# Reading a nanobody interface on the phosphatase NudJ

The surface this nanobody covered on NudJ, a phosphatase from Alteromonadales, comprised an exposed loop, neighbouring strands and the edge of a helix. It offered hydrophobic side chains, backbone groups and several charges.

Target sequence: MQERYRPNVTVAAVVHYKGRFLLVEERIDQQIVFNQPAGHIEANESVEQACSRELYEETGIRAQADSLICIYQFQANNNASYLRFTFAIELEALSPIRPQDPQIISAQWLTYDEIKQQQSTHRSPLVMQSIDDYLANKQHDLSILNHDFL

Starting nanobody: QVQLVESGGGLVQTGDSLRLSCAASGRPLSSFGMGWFRQAPGKERELVAAIDFDGDETYYADFAKGRFTISRDNAKNMLYLRMSSLKPEDTAVYYCAASSSLIPPTKEEDVNYWGQGTQVTVSS

This is the structural model for those sequences.
Amino acid sequence: MQERYRPNVTVAAVVHYKGRFLLVEERIDQQIVFNQPAGHIEANESVEQACSRELYEETGIRAQADSLICIYQFQANNNASYLRFTFAIELEALSPIRPQDPQIISAQWLTYDEIKQQQSTHRSPLVMQSIDDYLANKQHDLSILNHDFL
Amino acid sequence: QVQLVESGGGLVQTGDSLRLSCAASGRPLSSFGMGWFRQAPGKERELVAAIDFDGDETYYADFAKGRFTISRDNAKNMLYLRMSSLKPEDTAVYYCAASSSLIPPTKEEDVNYWGQGTQVTVSS
Repeated sequence: MQERYRPNVTVAAVVHYKGRFLLVEERIDQQIVFNQPAGHIEANESVEQACSRELYEETGIRAQADSLICIYQFQANNNASYLRFTFAIELEALSPIRPQDPQIISAQWLTYDEIKQQQSTHRSPLVMQSIDDYLANKQHDLSILNHDFL
Repeated sequence: QVQLVESGGGLVQTGDSLRLSCAASGRPLSSFGMGWFRQAPGKERELVAAIDFDGDETYYADFAKGRFTISRDNAKNMLYLRMSSLKPEDTAVYYCAASSSLIPPTKEEDVNYWGQGTQVTVSS
């Protein structure tokens, strides 16, 4: 009897302020990579709550998603499968960056060109794809998400 | 990676003016909030002045208000501190500081990158 397919369900935030995007530098299996603030959903939380929690844990920033950019389905290099809810957050005010997670080396505000120039350091192709989709105004109202039955 | 190198320190007399410079390389300063800190012998390092990534917001320590001016030139990748009416108590090593948060770094914990420092000595 085969086991059920169980993809990883994650959230990520494309965080923008005045032409800059927030990326986190983190250590994954002895490699240094850049990604949006991101992580797995947890029991008893909505995907929107997970987005805000991961943002706070990895950067110290407290903010809520404004819209949903896309739900990406992808397979990573190690054959792990993912379903990534990627949100947009447009900040109106800044606060200090204070990562709570010791695996986060830094969080950085980067221009589009800086991000494109460092593309070989990205955790996945979705780092760049998510920003391109944000800039193309591929965003959806959060009302498509319902957590009433949690 | 950003590297910060201070210059413009030296020996001056009470009442003199001095301009400190901080040259950045590796990344554009426009991606950082910037500041100046100082450390006198036997004292903790303290804020002098800070400025946000585009120059719209500044903060000054009380001892610096009215005497010191922080400024930045993002096109030249430079940070400046103009100090006037210098006093012997301004004698310290002055450090350039950069924060990834884009806002003025008013505390040491907000600083991600430090320069090596430049000595300012004010004689009576």

Numbering runs sequentially along each chain, without an antibody scheme. All structures and effects on binding described here were computed predictions, plausible perhaps, but not measured. Each variant was made from the best design so far, called the baseline, and compared with it.

## F53H

Phe53, in the binder's CDR2, rested against target Tyr17 and Arg20. Compared with the baseline, the binder carrying F53H showed essentially no change in predicted affinity, and the mutation was not kept. Histidine only grazed Arg20, suggesting that a smaller flat ring could suffice.

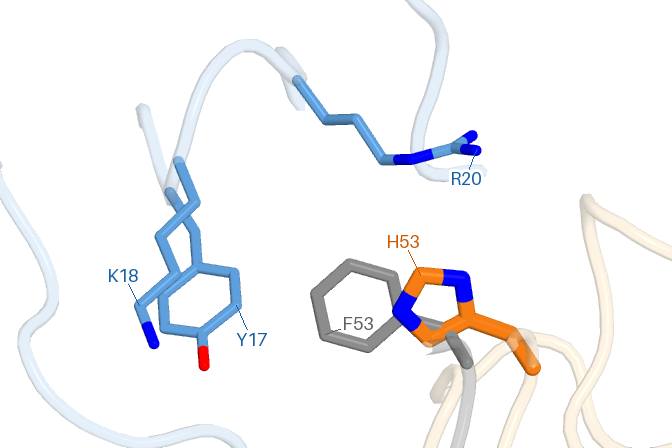
F53H beside target Tyr17, Lys18 and Arg20, with the old side chain gray, the new one orange and target residues blue. These views use one predicted model apiece and draw its polar contacts as dashes; the text goes by what most predictions agree on, which may be fewer bonds.

## R27K

Arg27 in CDR1 hydrogen-bonded to target Gln108 and the Trp109 backbone, and formed a salt bridge with Glu114. The prediction for R27K was a decline in affinity. Lysine merely brushed target Gln108 and Leu110, probably because it lacked arginine's broad array of hydrogen-bond donors.

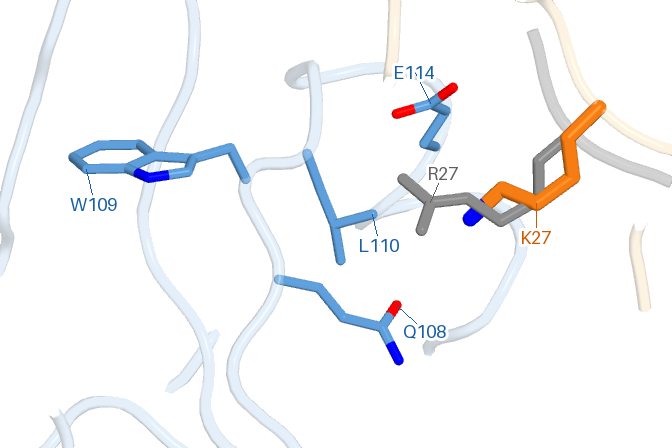
R27K with target Gln108, Trp109, Leu110 and Glu114.

## I103Y

Ile103 in CDR3 lay against Leu94, Ser95 and Pro96 of the target loop. With I103Y, the binder ranked far below the baseline in predicted binding. It could not be placed reliably, so poor fit of the bulky ring remained a conjecture.

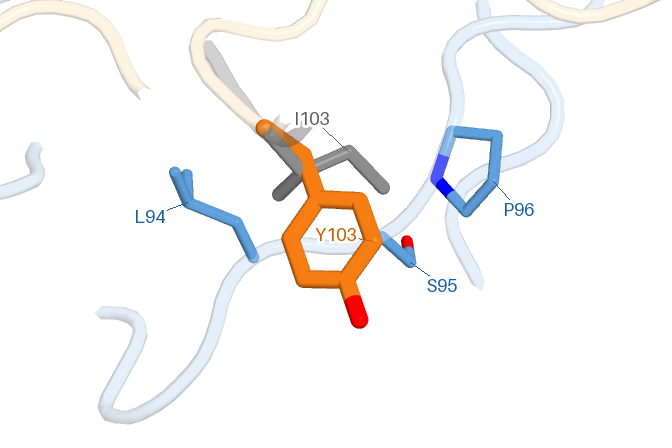
I103Y with target Leu94, Ser95 and Pro96.

## N112H

Asn112 in CDR3 had no consistent contact with the target. Introducing N112H raised predicted binding, and this variant became the baseline. Histidine packed against target Ile97 and hydrogen-bonded to its backbone. This added hold on the loop apparently outweighed losing the salt bridge between binder Arg27 and target Glu114.

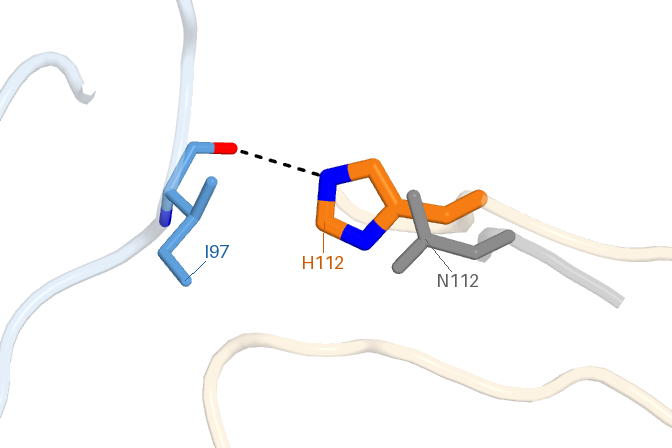
N112H with target Ile97.

## S101M

Ser101 in CDR3 contacted target Pro96 and Ile97 and hydrogen-bonded to the Ile97 backbone. Relative to the baseline, S101M showed a large loss of computed affinity. Methionine kept the packing, but both it and binder His112 lacked the bond to Ile97. A small hydroxyl probably suited this close approach to the backbone.

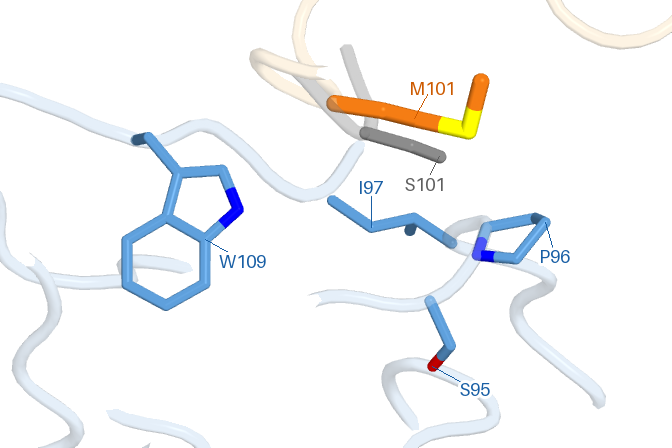
S101M with target Ser95, Pro96, Ile97 and Trp109.

## S99N

Ser99 in CDR3 made no persistent target contact. Modelled affinity improved with S99N, which joined N112H in the baseline. Asparagine made no persistent contact either, so the interface offered no explanation for the gain.

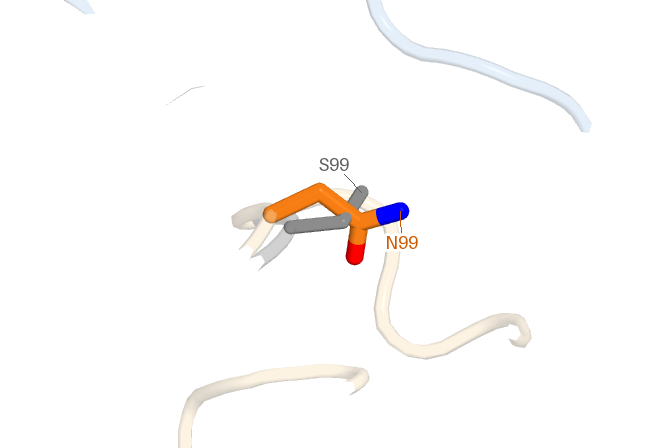
S99N, with no target residue near enough to be drawn.

## F53L

In this baseline, binder Phe53 leaned on target Arg20. With F53L, the design was predicted to rank far below the baseline as a binder. No dependable binding geometry emerged. Since histidine had been tolerated, leucine may have lacked a flat face to present to arginine.

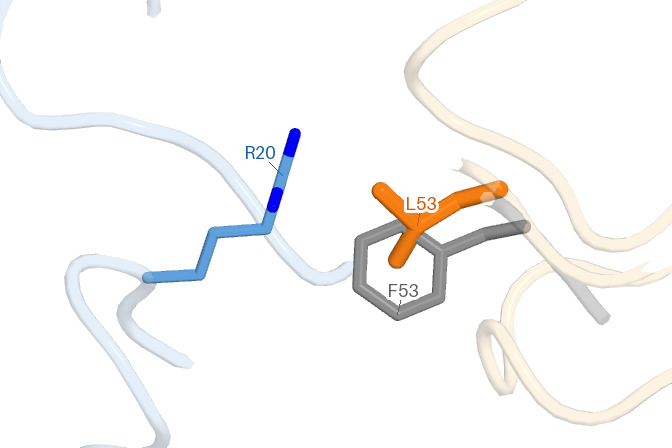
F53L with target Arg20.

## L102F

Leu102 in CDR3 nestled against target Leu94 and Trp109. Introducing L102F sharply lowered predicted binding. The modelled complex was too uncertain to show new contacts, but a larger, rigid ring may have fitted this hydrophobic patch poorly.

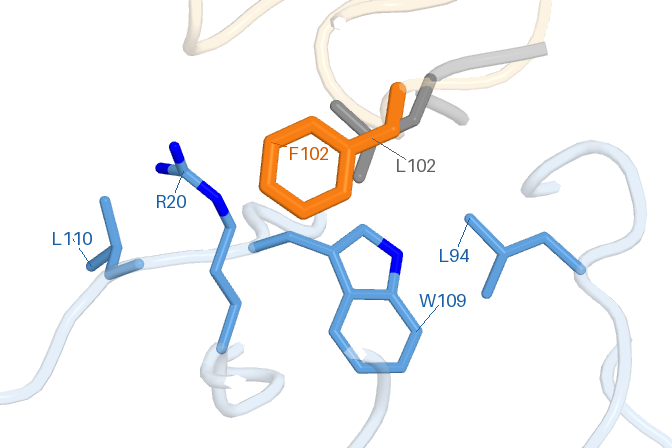
L102F with target Arg20, Leu94, Trp109 and Leu110.

## R27K on the S99N/N112H baseline

Binder Arg27 now packed against and hydrogen-bonded to target Gln108. Compared with this baseline, the R27K variant lost predicted affinity. Lysine retained both interactions, so the contacts did not explain the loss, although arginine had now been preferred in two backgrounds.

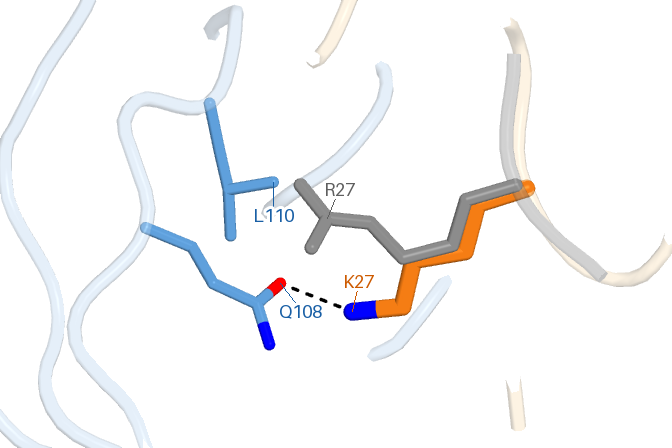
R27K with target Gln108 and Leu110.

## F53M

F53M replaced the binder's ring beside target Arg20 with a flexible chain. Computed affinity declined from the baseline. Methionine still lay against Arg20, while binder Asp110 lost its packing with target Pro96. Together, the substitutions at position 53 suggested that aromatic character mattered more than hydrophobicity.

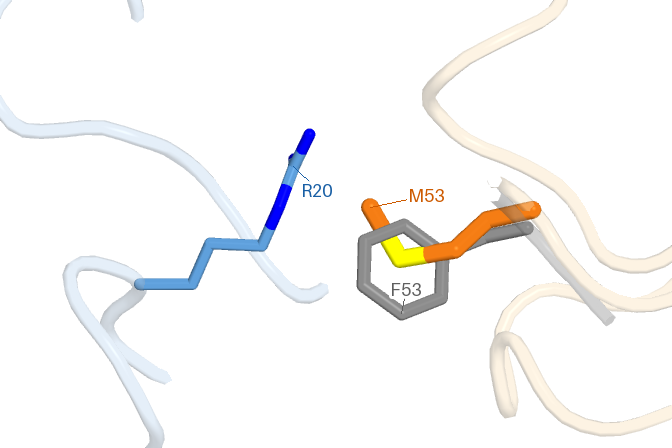
F53M with target Arg20.

## S30G

Ser30 in CDR1 only skimmed target Arg20. With S30G, the binder was expected to bind less well than the baseline. Glycine's backbone hydrogen-bonded to Arg20, so the contacts did not account for the decline; extra loop flexibility was one possible cost.

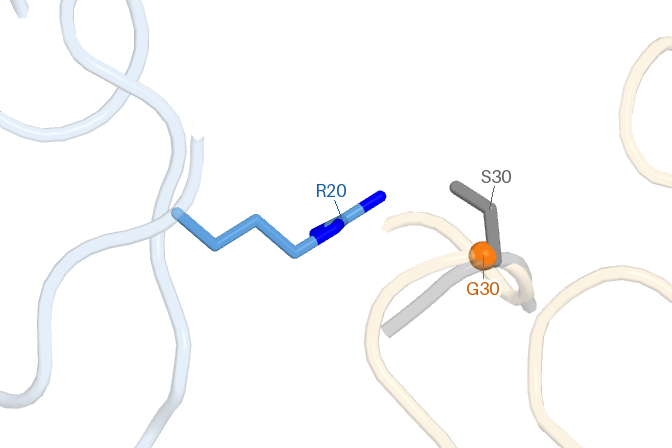
S30G with target Arg20.

## I103G

I103G removed the binder side chain that covered target Leu94, Ser95 and Pro96. Introducing it greatly lowered modelled binding. Glycine retained only a faint contact with Leu94. Taken with the tyrosine variant, this implied a need for a medium-sized hydrophobic group.

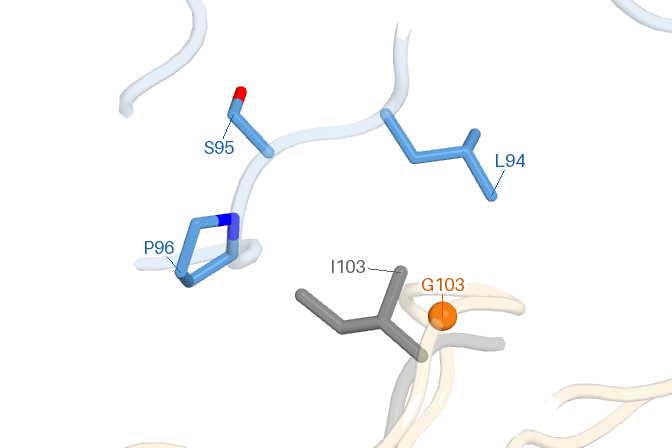
I103G with target Leu94, Ser95 and Pro96.

## D110N

Asp110 in CDR3 sat against target Pro96 and formed a salt bridge with Arg98. Against the baseline, the binder carrying D110N showed a large loss of predicted affinity. Asparagine kept the packing but offered Arg98 only a neutral hydrogen bond. With shape nearly unchanged, the missing charge was the likely cause.

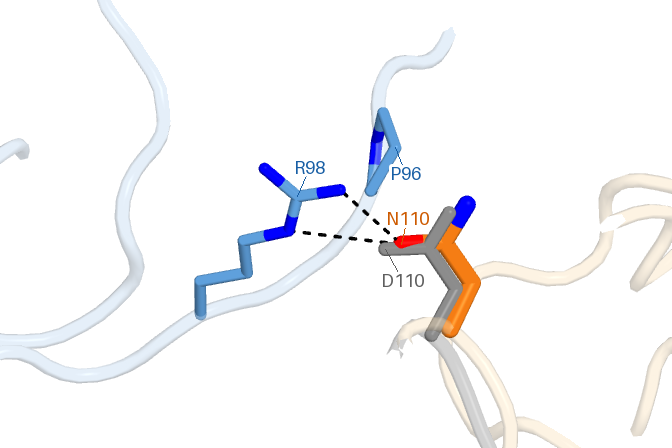
D110N with target Pro96 and Arg98.

## Y113R

Tyr113 in CDR3 lightly touched target Ser106. The prediction for Y113R was a steep decline in affinity. Arginine found no steady partner. CDR1 gained contacts with target Trp109 and Glu114, but binder His112 lost its bond to Ile97 and binder Asp110 its packing with Pro96. Tyrosine may therefore have helped position CDR3.

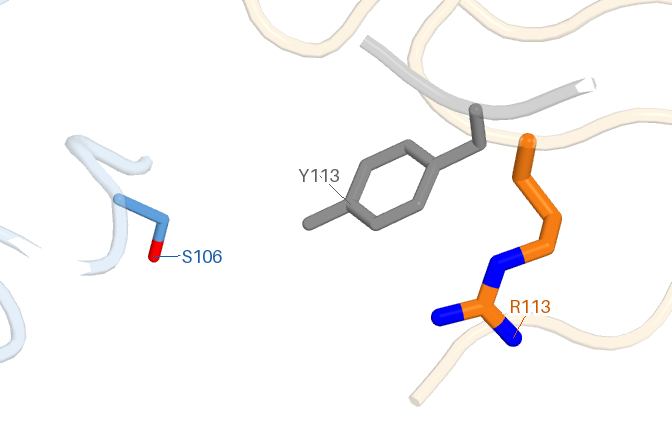
Y113R with target Ser106.

## H112N

Binder His112 held target Ile97 through packing and a backbone hydrogen bond, and H112N restored the original residue. This variant ranked far below the baseline in computed binding. Both interactions disappeared, supporting the inference that histidine's reach to the loop underlay its earlier benefit.

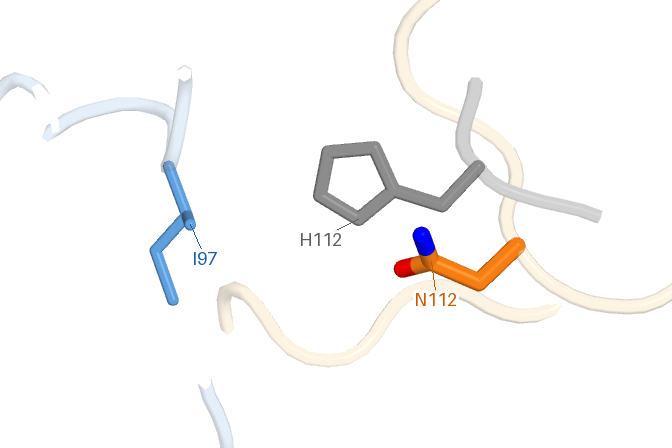
H112N with target Ile97.

## D110P

D110P replaced the binder aspartate that touched target Pro96 and paired with Arg98. Introducing it markedly lowered predicted binding. Proline packed against both residues but could form no salt bridge. Binder Glu109 also lost its bridge to Arg98, and binder Ser101 its bond to target Ile97. Lost charge was probably compounded by a distorted CDR3 backbone.

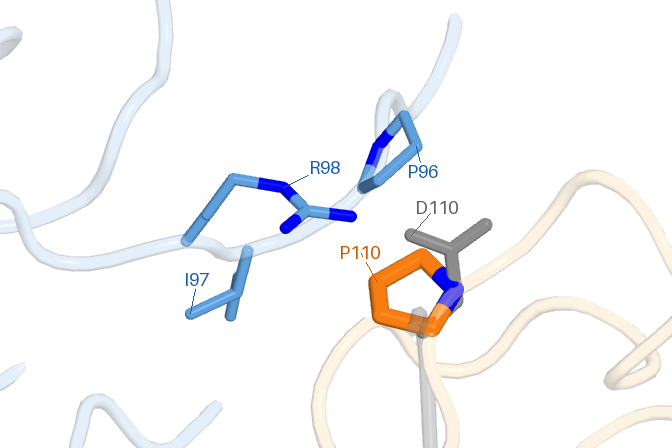
D110P with target Pro96, Ile97 and Arg98.

## S100N

Ser100 in CDR3 made glancing contacts with target Ile97, Ala107 and Trp109. Compared with the baseline, S100N gained predicted affinity and was kept. Asparagine additionally brushed target Ser106 and Gln108. It may have filled the space better, though such light contacts left the reason uncertain.

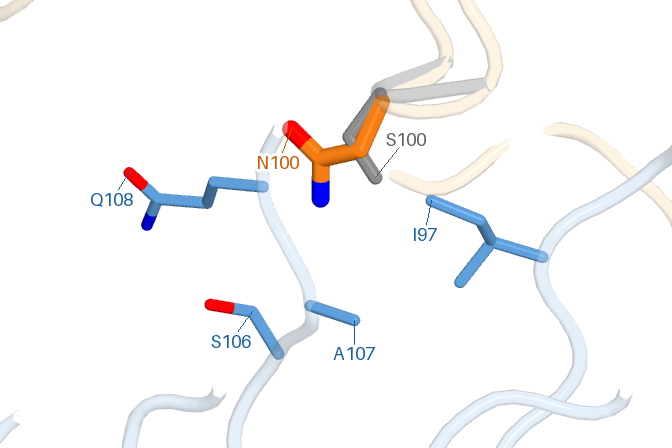
S100N with target Ile97, Ser106, Ala107 and Gln108.

## S99N/S100N/N112H

The best design carried these three CDR3 mutations. Its predicted binding was far better than that of the starting nanobody, and its interface was modelled with confidence.

Final sequence: QVQLVESGGGLVQTGDSLRLSCAASGRPLSSFGMGWFRQAPGKERELVAAIDFDGDETYYADFAKGRFTISRDNAKNMLYLRMSSLKPEDTAVYYCAANNSLIPPTKEEDVHYWGQGTQVTVSS

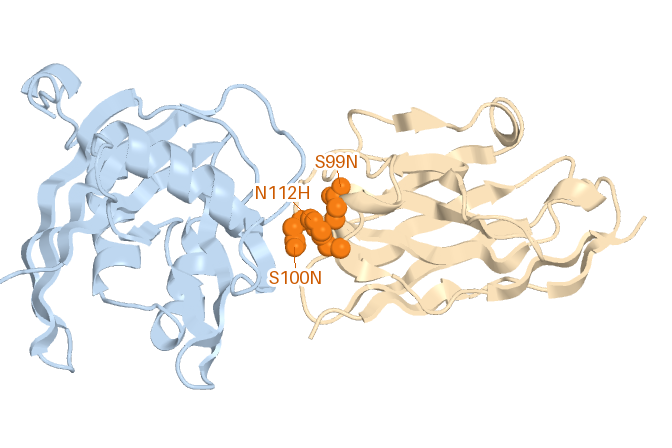
The final complex, with the target pale blue, the binder pale orange and the S99N/S100N/N112H side chains as orange spheres.

## What this target wanted from a binder

The predictions favored a CDR3 closely fitted to the target loop from Leu94 to Arg98. At one end, the aliphatic side chains of binder Leu102 and Ile103 covered the hydrophobic surface around target Leu94, Pro96 and Trp109. In the middle, binder Ser101 and His112 hydrogen-bonded to the target's Ile97 backbone. At the other end, acidic binder residues Glu109 and Asp110 paired with target Arg98.

Around this core, the predictions favored an aromatic ring at binder position 53 facing target Arg20, and arginine at 27 facing target Gln108. They also preferred asparagine at binder positions 99 and 100, serine at 30 and tyrosine at 113, despite little direct contact.

The binder changes to avoid, by the same predictions, were large rings at 102 or 103, glycine at 103 or 30, methionine at 101, non-aromatic chains at 53, lysine at 27, asparagine at 112, arginine at 113, and loss of the negative charge at 110.